Varying a minibinder against the Weissella arginine repressor

The target is the arginine repressor from Weissella: MPSKKQQRQALILDIIANETVNSQDGLMRALNDAGVQVTQATVSRDLNELRLVRQLNQQGELTYQSLDTDVDDEHFQVNPSQTRLITSIEVIEFMIVVKTANSNGNRVAALIDEANFEQIVGTLAGHDTIFVMTHSAEEAKIVSQQMQSWL

The starting binder is: SNLEKLVPYYDEFKPMYLLLKNDPEEFGKIYRFKPVDKELLEKYKEFFKKVFDEYLEEYKKKNN

In silico complex, binder last:
Amino acid sequence: MPSKKQQRQALILDIIANETVNSQDGLMRALNDAGVQVTQATVSRDLNELRLVRQLNQQGELTYQSLDTDVDDEHFQVNPSQTRLITSIEVIEFMIVVKTANSNGNRVAALIDEANFEQIVGTLAGHDTIFVMTHSAEEAKIVSQQMQSWL
Amino acid sequence: SNLEKLVPYYDEFKPMYLLLKNDPEEFGKIYRFKPVDKELLEKYKEFFKKVFDEYLEEYKKKNN
């Protein structure tokens, strides 16, 4: 039997797939309408564990989207390394080097910007490489640990 | 924290370093950086300079 957490996270995925949700308050409201009441802290943790970030869709609407692109790939024979946005993460002093699948540097940089990490001062995006600048080596380690969950 | 690992990315770093060195306000505007104090700005400049110096050392080794 799925746990209450597993049931809640499955419901979150259903909500974002079928509705345009652009805030944590909006997601909490949709969960409440479905009979699930949670704190904002719980929703924020669920979004992080599910690797959901807010970004603009093709219609210019802000919505939650998955960083993991493997969900729909079983219908097509797609190389997993080509469908993953981030392929490696390395910390060098106060900088994080993020390698991406070919041509996804700007997309991943946009996702990082949307996550709105306090520790990130800015990002420098190339074709398949992003340099994430922080205030210190300790901050870079903290951010890189959260980014590792996106792999 | 091995700066030698950044040498392959030198082509990406060079224009960024030159802009940061010559016009840090424009650098911040173009790359949408949060405001930084003077101390952090100098650490960034010194860091990019170290990467450039490491690139030159690698270049000298390969051509000798």

All structures and effects on binding here are computed predictions, not measurements.

1. Is E46K with K60L harmful or helpful? Prediction: Neither, apparently. Both positions lie in binder helix 3 and make no steady contact with the target before or after, which may be why reversing one charge and removing another matters little. The starting design remains the running best.

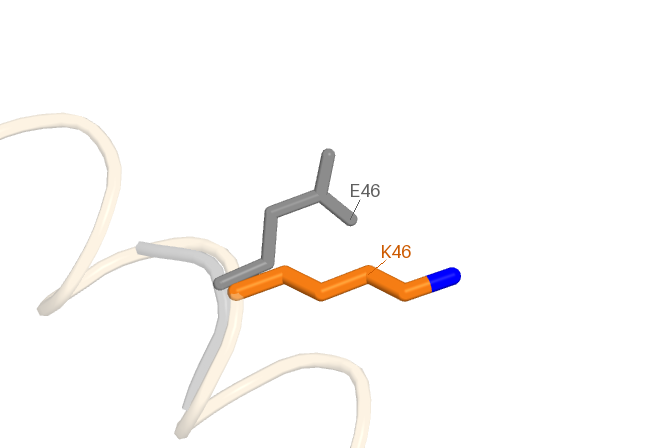
E46K, with no target residue near enough to draw; close-ups show old side chains in gray, new ones in orange and target residues in blue. Throughout, dashed lines are the polar contacts of just the one model drawn; the text follows the consensus of the predictions, so the two can differ.

2. How would L3I with K60L change engagement with the target? Prediction: It strengthens engagement. In binder helix 1, either side chain at position 3 only grazes target I92 and E93, while position 60 still has no steady contact. The contacts do not explain the gain, and neither substitution is tested alone. Both enter the running best.

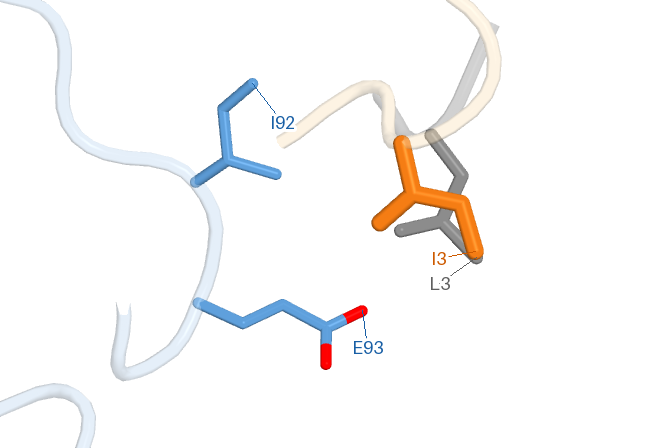
L3I beside target I92 and E93.

3. Could R32G cost the binder some of its grip? Prediction: Yes, the grip loosens. This loop position only brushes target V121 as either residue, but binder K34 and Y44 lose their packing against target I120 and V121, respectively. Glycine may make the loop too flexible. R32 stays.

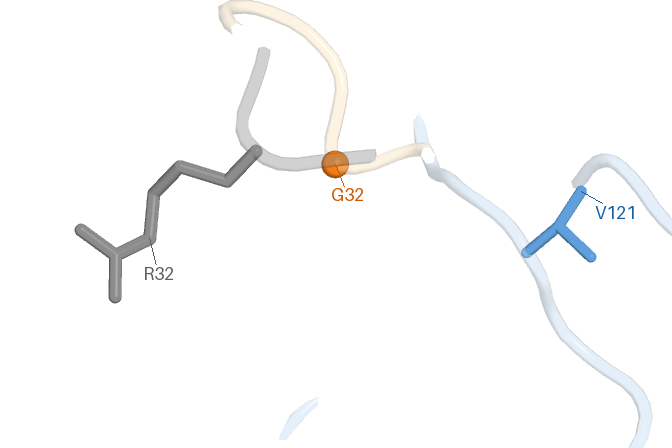
R32G beside target V121.

4. Before F33A goes on the order sheet, does it hurt binding? Prediction: Yes, binding suffers badly. From the binder's loop, F33 lies across target V121, G122, T123, L124 and M133. Alanine keeps no steady contact, probably because a methyl group cannot cover this largely nonpolar patch. F33 is retained.

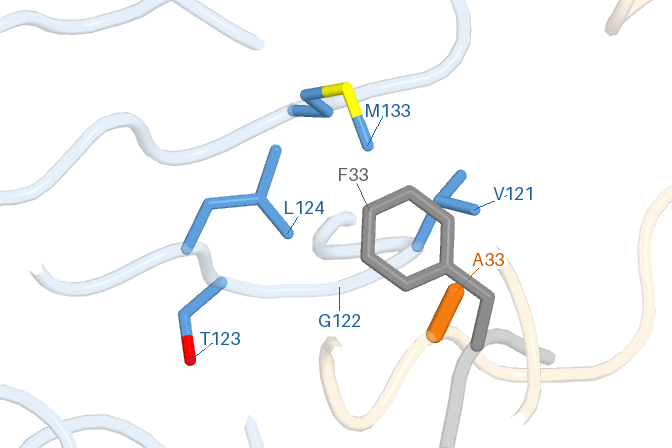
F33A with target V121, G122, T123, L124 and M133.

5. Weaker or stronger: the binder with F47P? Prediction: Much weaker. In helix 3, F47 rests against target I92, E93, F94 and M95, whereas proline reaches only F94 and the binder shifts position. Proline offers less nonpolar surface and may also distort the helix. The variant is dropped.

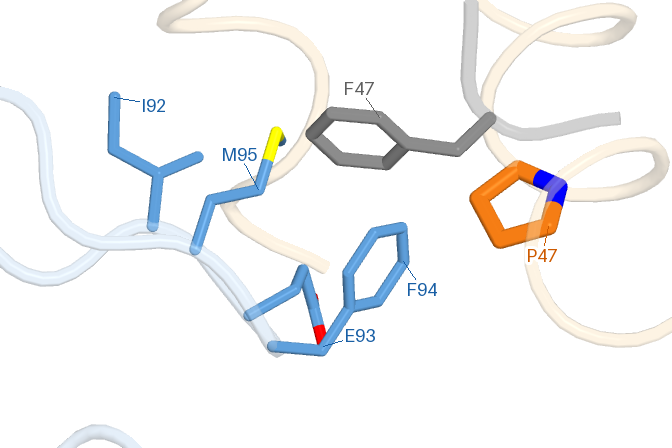
F47P with target I92, E93, F94 and M95.

6. If the F33G variant were built, would it beat the running best at binding? Prediction: Probably not; it would fall far short. Glycine merely skims target V121, and neighboring binder K34 loses its hydrogen bonds to the backbone of target F117 and I120. As with alanine, the missing ring is the likely cause, and F33 stays.

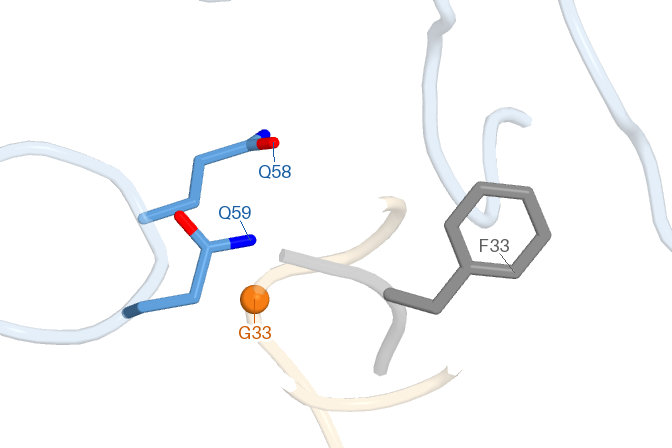
F33G with target Q58 and Q59, the old binder laid onto the new pose.

7. Is Y9F with F47Q harmful or helpful? Prediction: Harmful, apparently. In helix 1, F9 keeps tyrosine's contacts with target T129 and F131 and adds V97 and K99. Binder Q47 holds on to target F94 but gives up I92, E93 and M95. That loss is a plausible cause, though the two effects cannot be separated. Neither substitution is kept.

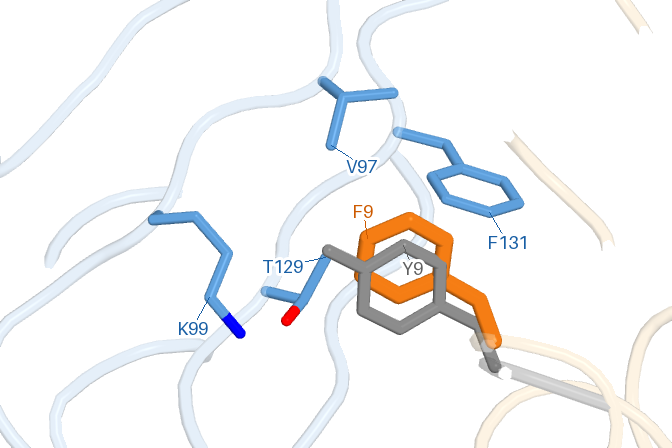
Y9F with target V97, K99, T129 and F131.

8. How would Y44I change engagement with the target? Prediction: It weakens engagement greatly. Y44, in helix 3, sits against target F94, V121 and M133 and hydrogen-bonds to the backbone of T134. Isoleucine retains only F94 and M133, and the binder shifts, suggesting that tyrosine's reach and hydroxyl matter. Y44 stays.

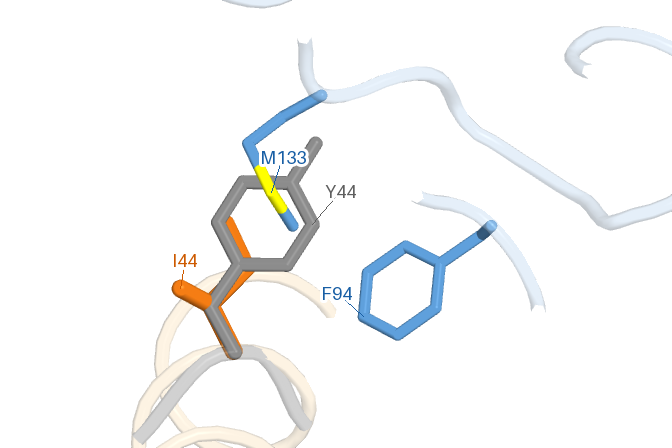
Y44I with target F94 and M133, the old binder laid onto the new pose.

9. Could L6F with F33N cost the binder some grip? Prediction: Yes, a great deal. In the running best, L6 of helix 1 nestles against target I92, M95 and F131, while binder F33 covers target V121 through L124 and M133. The variant cannot be placed confidently, so its contacts are unknown, although the result fits the earlier losses of the F33 ring. It is set aside.

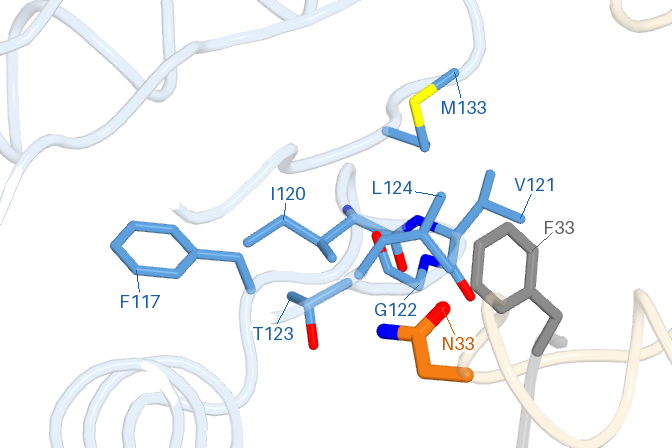
F33N laid onto the earlier design's pose, with target F117, I120, V121, G122, T123, L124 and M133.

10. Before M16N is ordered, does it hurt binding? Prediction: No, it actually helps. Both side chains touch target L124 from helix 1, so the local contact does not explain the gain. Elsewhere, binder R32 gains a salt bridge to target D113, and binder L40 and K43 meet target V121 and F94, respectively, while some other packing is lost. The benefit may be indirect. M16N joins the running best.

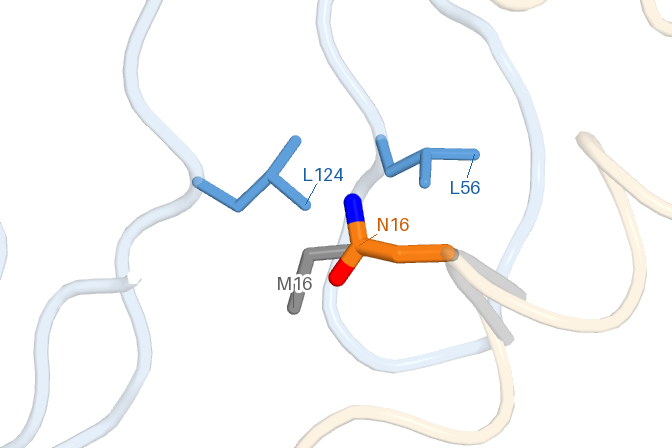
M16N with target L56 and L124, the old binder laid onto the new pose.

11. Weaker or stronger: the binder with L6W? Prediction: Weaker. Tryptophan keeps leucine's contacts with target I92 and M95 but loses F131, and the salt bridge from binder R32 to target D113 disappears. The bulky ring may fit this nonpolar site less well. L6 stays.

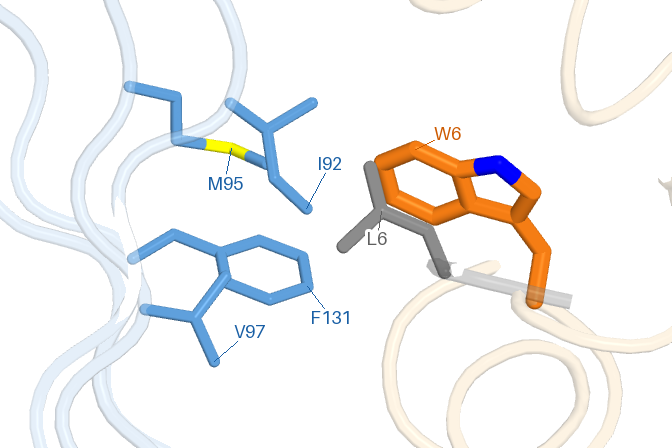
L6W with target I92, M95, V97 and F131.

12. Would a variant built with L6F and R32L bind better than the running best? Prediction: Probably not; it would trail far behind. Binder F6 trades target M95 for V97. Binder L32, having no charge, loses the salt bridge to target D113 and settles on V121 and M133, while binder F33 loses target L124. Either substitution could be responsible, and neither is carried forward.

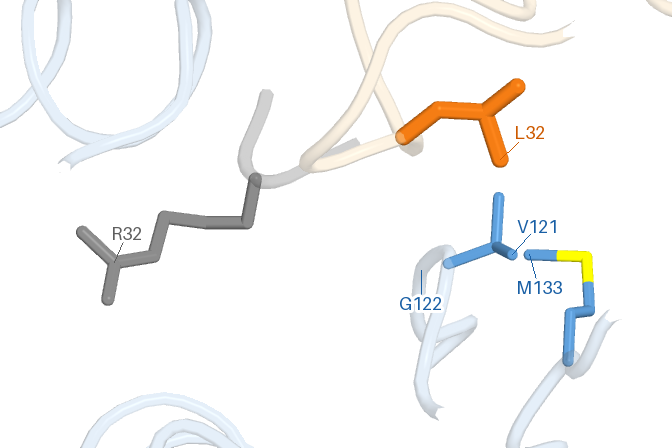
R32L with target V121, G122 and M133, the old binder laid onto the new pose.

13. Is L40G with F47L harmful or helpful? Prediction: Very harmful, apparently. In the running best, helix 3 sets L40 against target V121 and H135, and its F47 against target E93, F94 and M95. No reliable bound arrangement emerges for the variant. Shrinking both side chains may remove too much packing, and glycine may destabilize the helix. The pair is discarded.

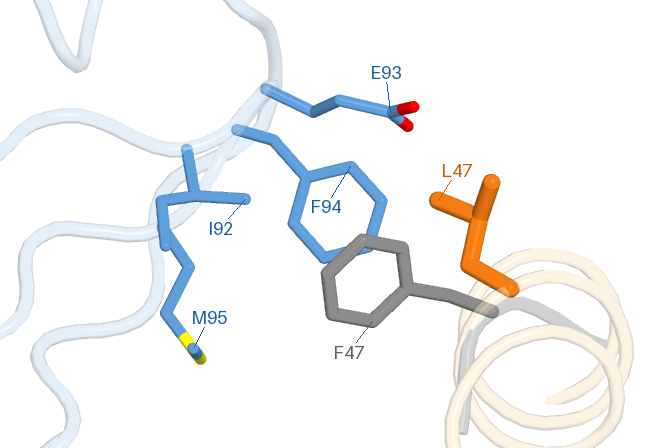
F47L laid onto the earlier design's pose, with target I92, E93, F94 and M95.

14. How would Y44L change the binder's engagement? Prediction: It weakens engagement sharply. Leucine still touches target F94 and M133, but its side chain cannot hydrogen-bond to the T134 backbone. Together with Y44I, this suggests that aliphatic packing is not enough here, though neither variant separates the ring's role from the hydroxyl's. Y44 remains.

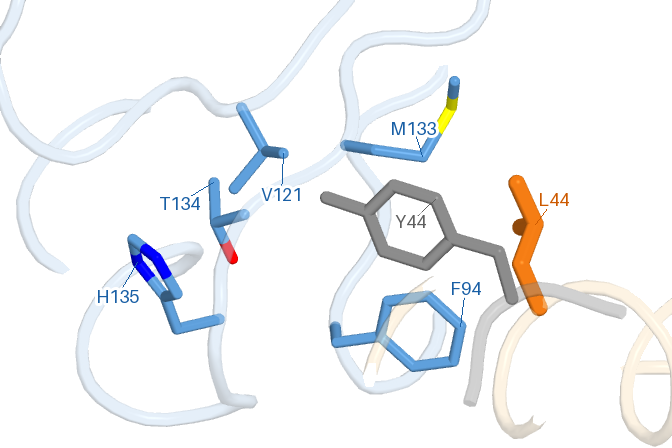
Y44L with target F94, V121, M133, T134 and H135.

15. Could Y9R with P15Y loosen the binder's grip? Prediction: Yes, severely. Y9 lies against target V97, K99, T129 and F131. Arginine forms a salt bridge to target D128 and a hydrogen bond to T129, but loses that packing and brings its positive charge near target K99. Also in helix 1, P15 grazes target L56, whereas Y15 finds no steady partner. The binder shifts. Lost packing and repulsion may outweigh the new bonds, though P15Y could contribute too. Neither is kept.

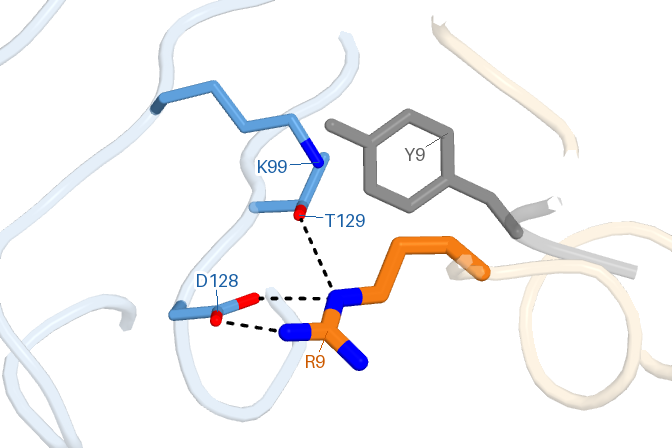
Y9R with target K99, D128 and T129, the old binder laid onto the new pose.

16. Before Y9N with F33S goes on the order sheet, does the pair hurt binding? Prediction: Yes, binding suffers heavily. Small polar side chains replace the rings that cover the patches around target F131 and V121, and the variant has no dependable placement. Earlier variants suggest that losing F33 could be enough, so the share of Y9N is unknown. The running best is unchanged.

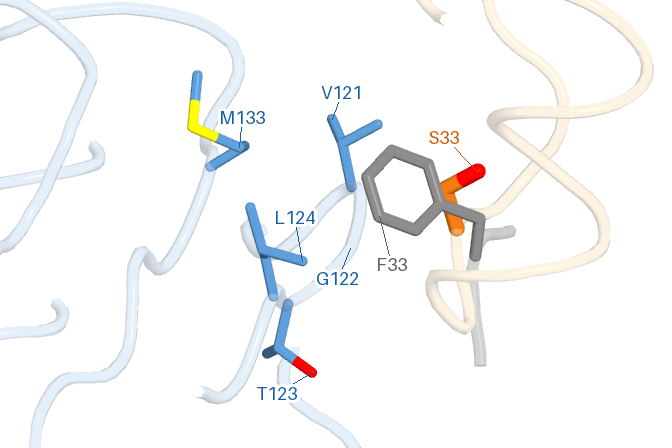
F33S with target V121, G122, T123, L124 and M133.

The best design overall carries L3I, M16N and K60L, has a confidently modelled interface, and is predicted to bind far better than the start: SNIEKLVPYYDEFKPNYLLLKNDPEEFGKIYRFKPVDKELLEKYKEFFKKVFDEYLEEYLKKNN

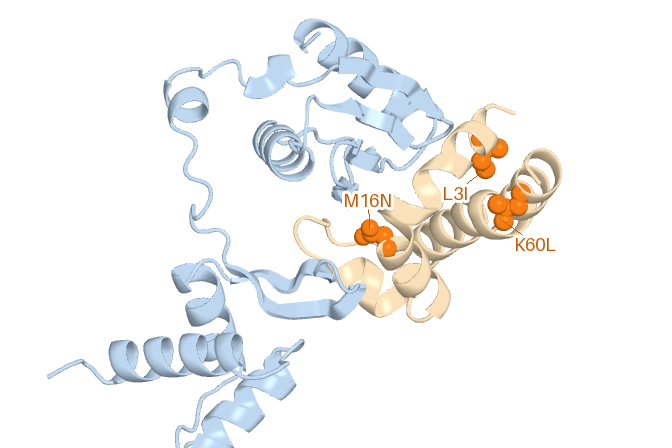
The final complex, with the target in pale blue, the binder in pale orange and side chains that differ from the start as orange spheres.

What does this target want from a binder? The predictions favor aromatic side chains laid over the largely nonpolar surface of its strands. The clearest cases are binder F33 on target V121 through L124, binder F47 on target E93 through M95, and binder Y44 on target F94 and M133, with its hydrogen bond to the T134 backbone. At binder position 6, facing target I92, M95 and F131, leucine is favored over tryptophan. A ring at binder position 9 and leucine at 40 also look worth keeping, though that evidence comes only from paired substitutions.

Around this core, the favored design makes polar contacts: binder R32 pairs with target D113, and binder K34 hydrogen-bonds to the target backbone at F117, I120 and V121. Asparagine is preferred to methionine at binder position 16, so not every contact needs to be hydrophobic. The predictions argue against small residues at binder position 33, isoleucine or leucine at 44, proline at 47 and glycine at 32.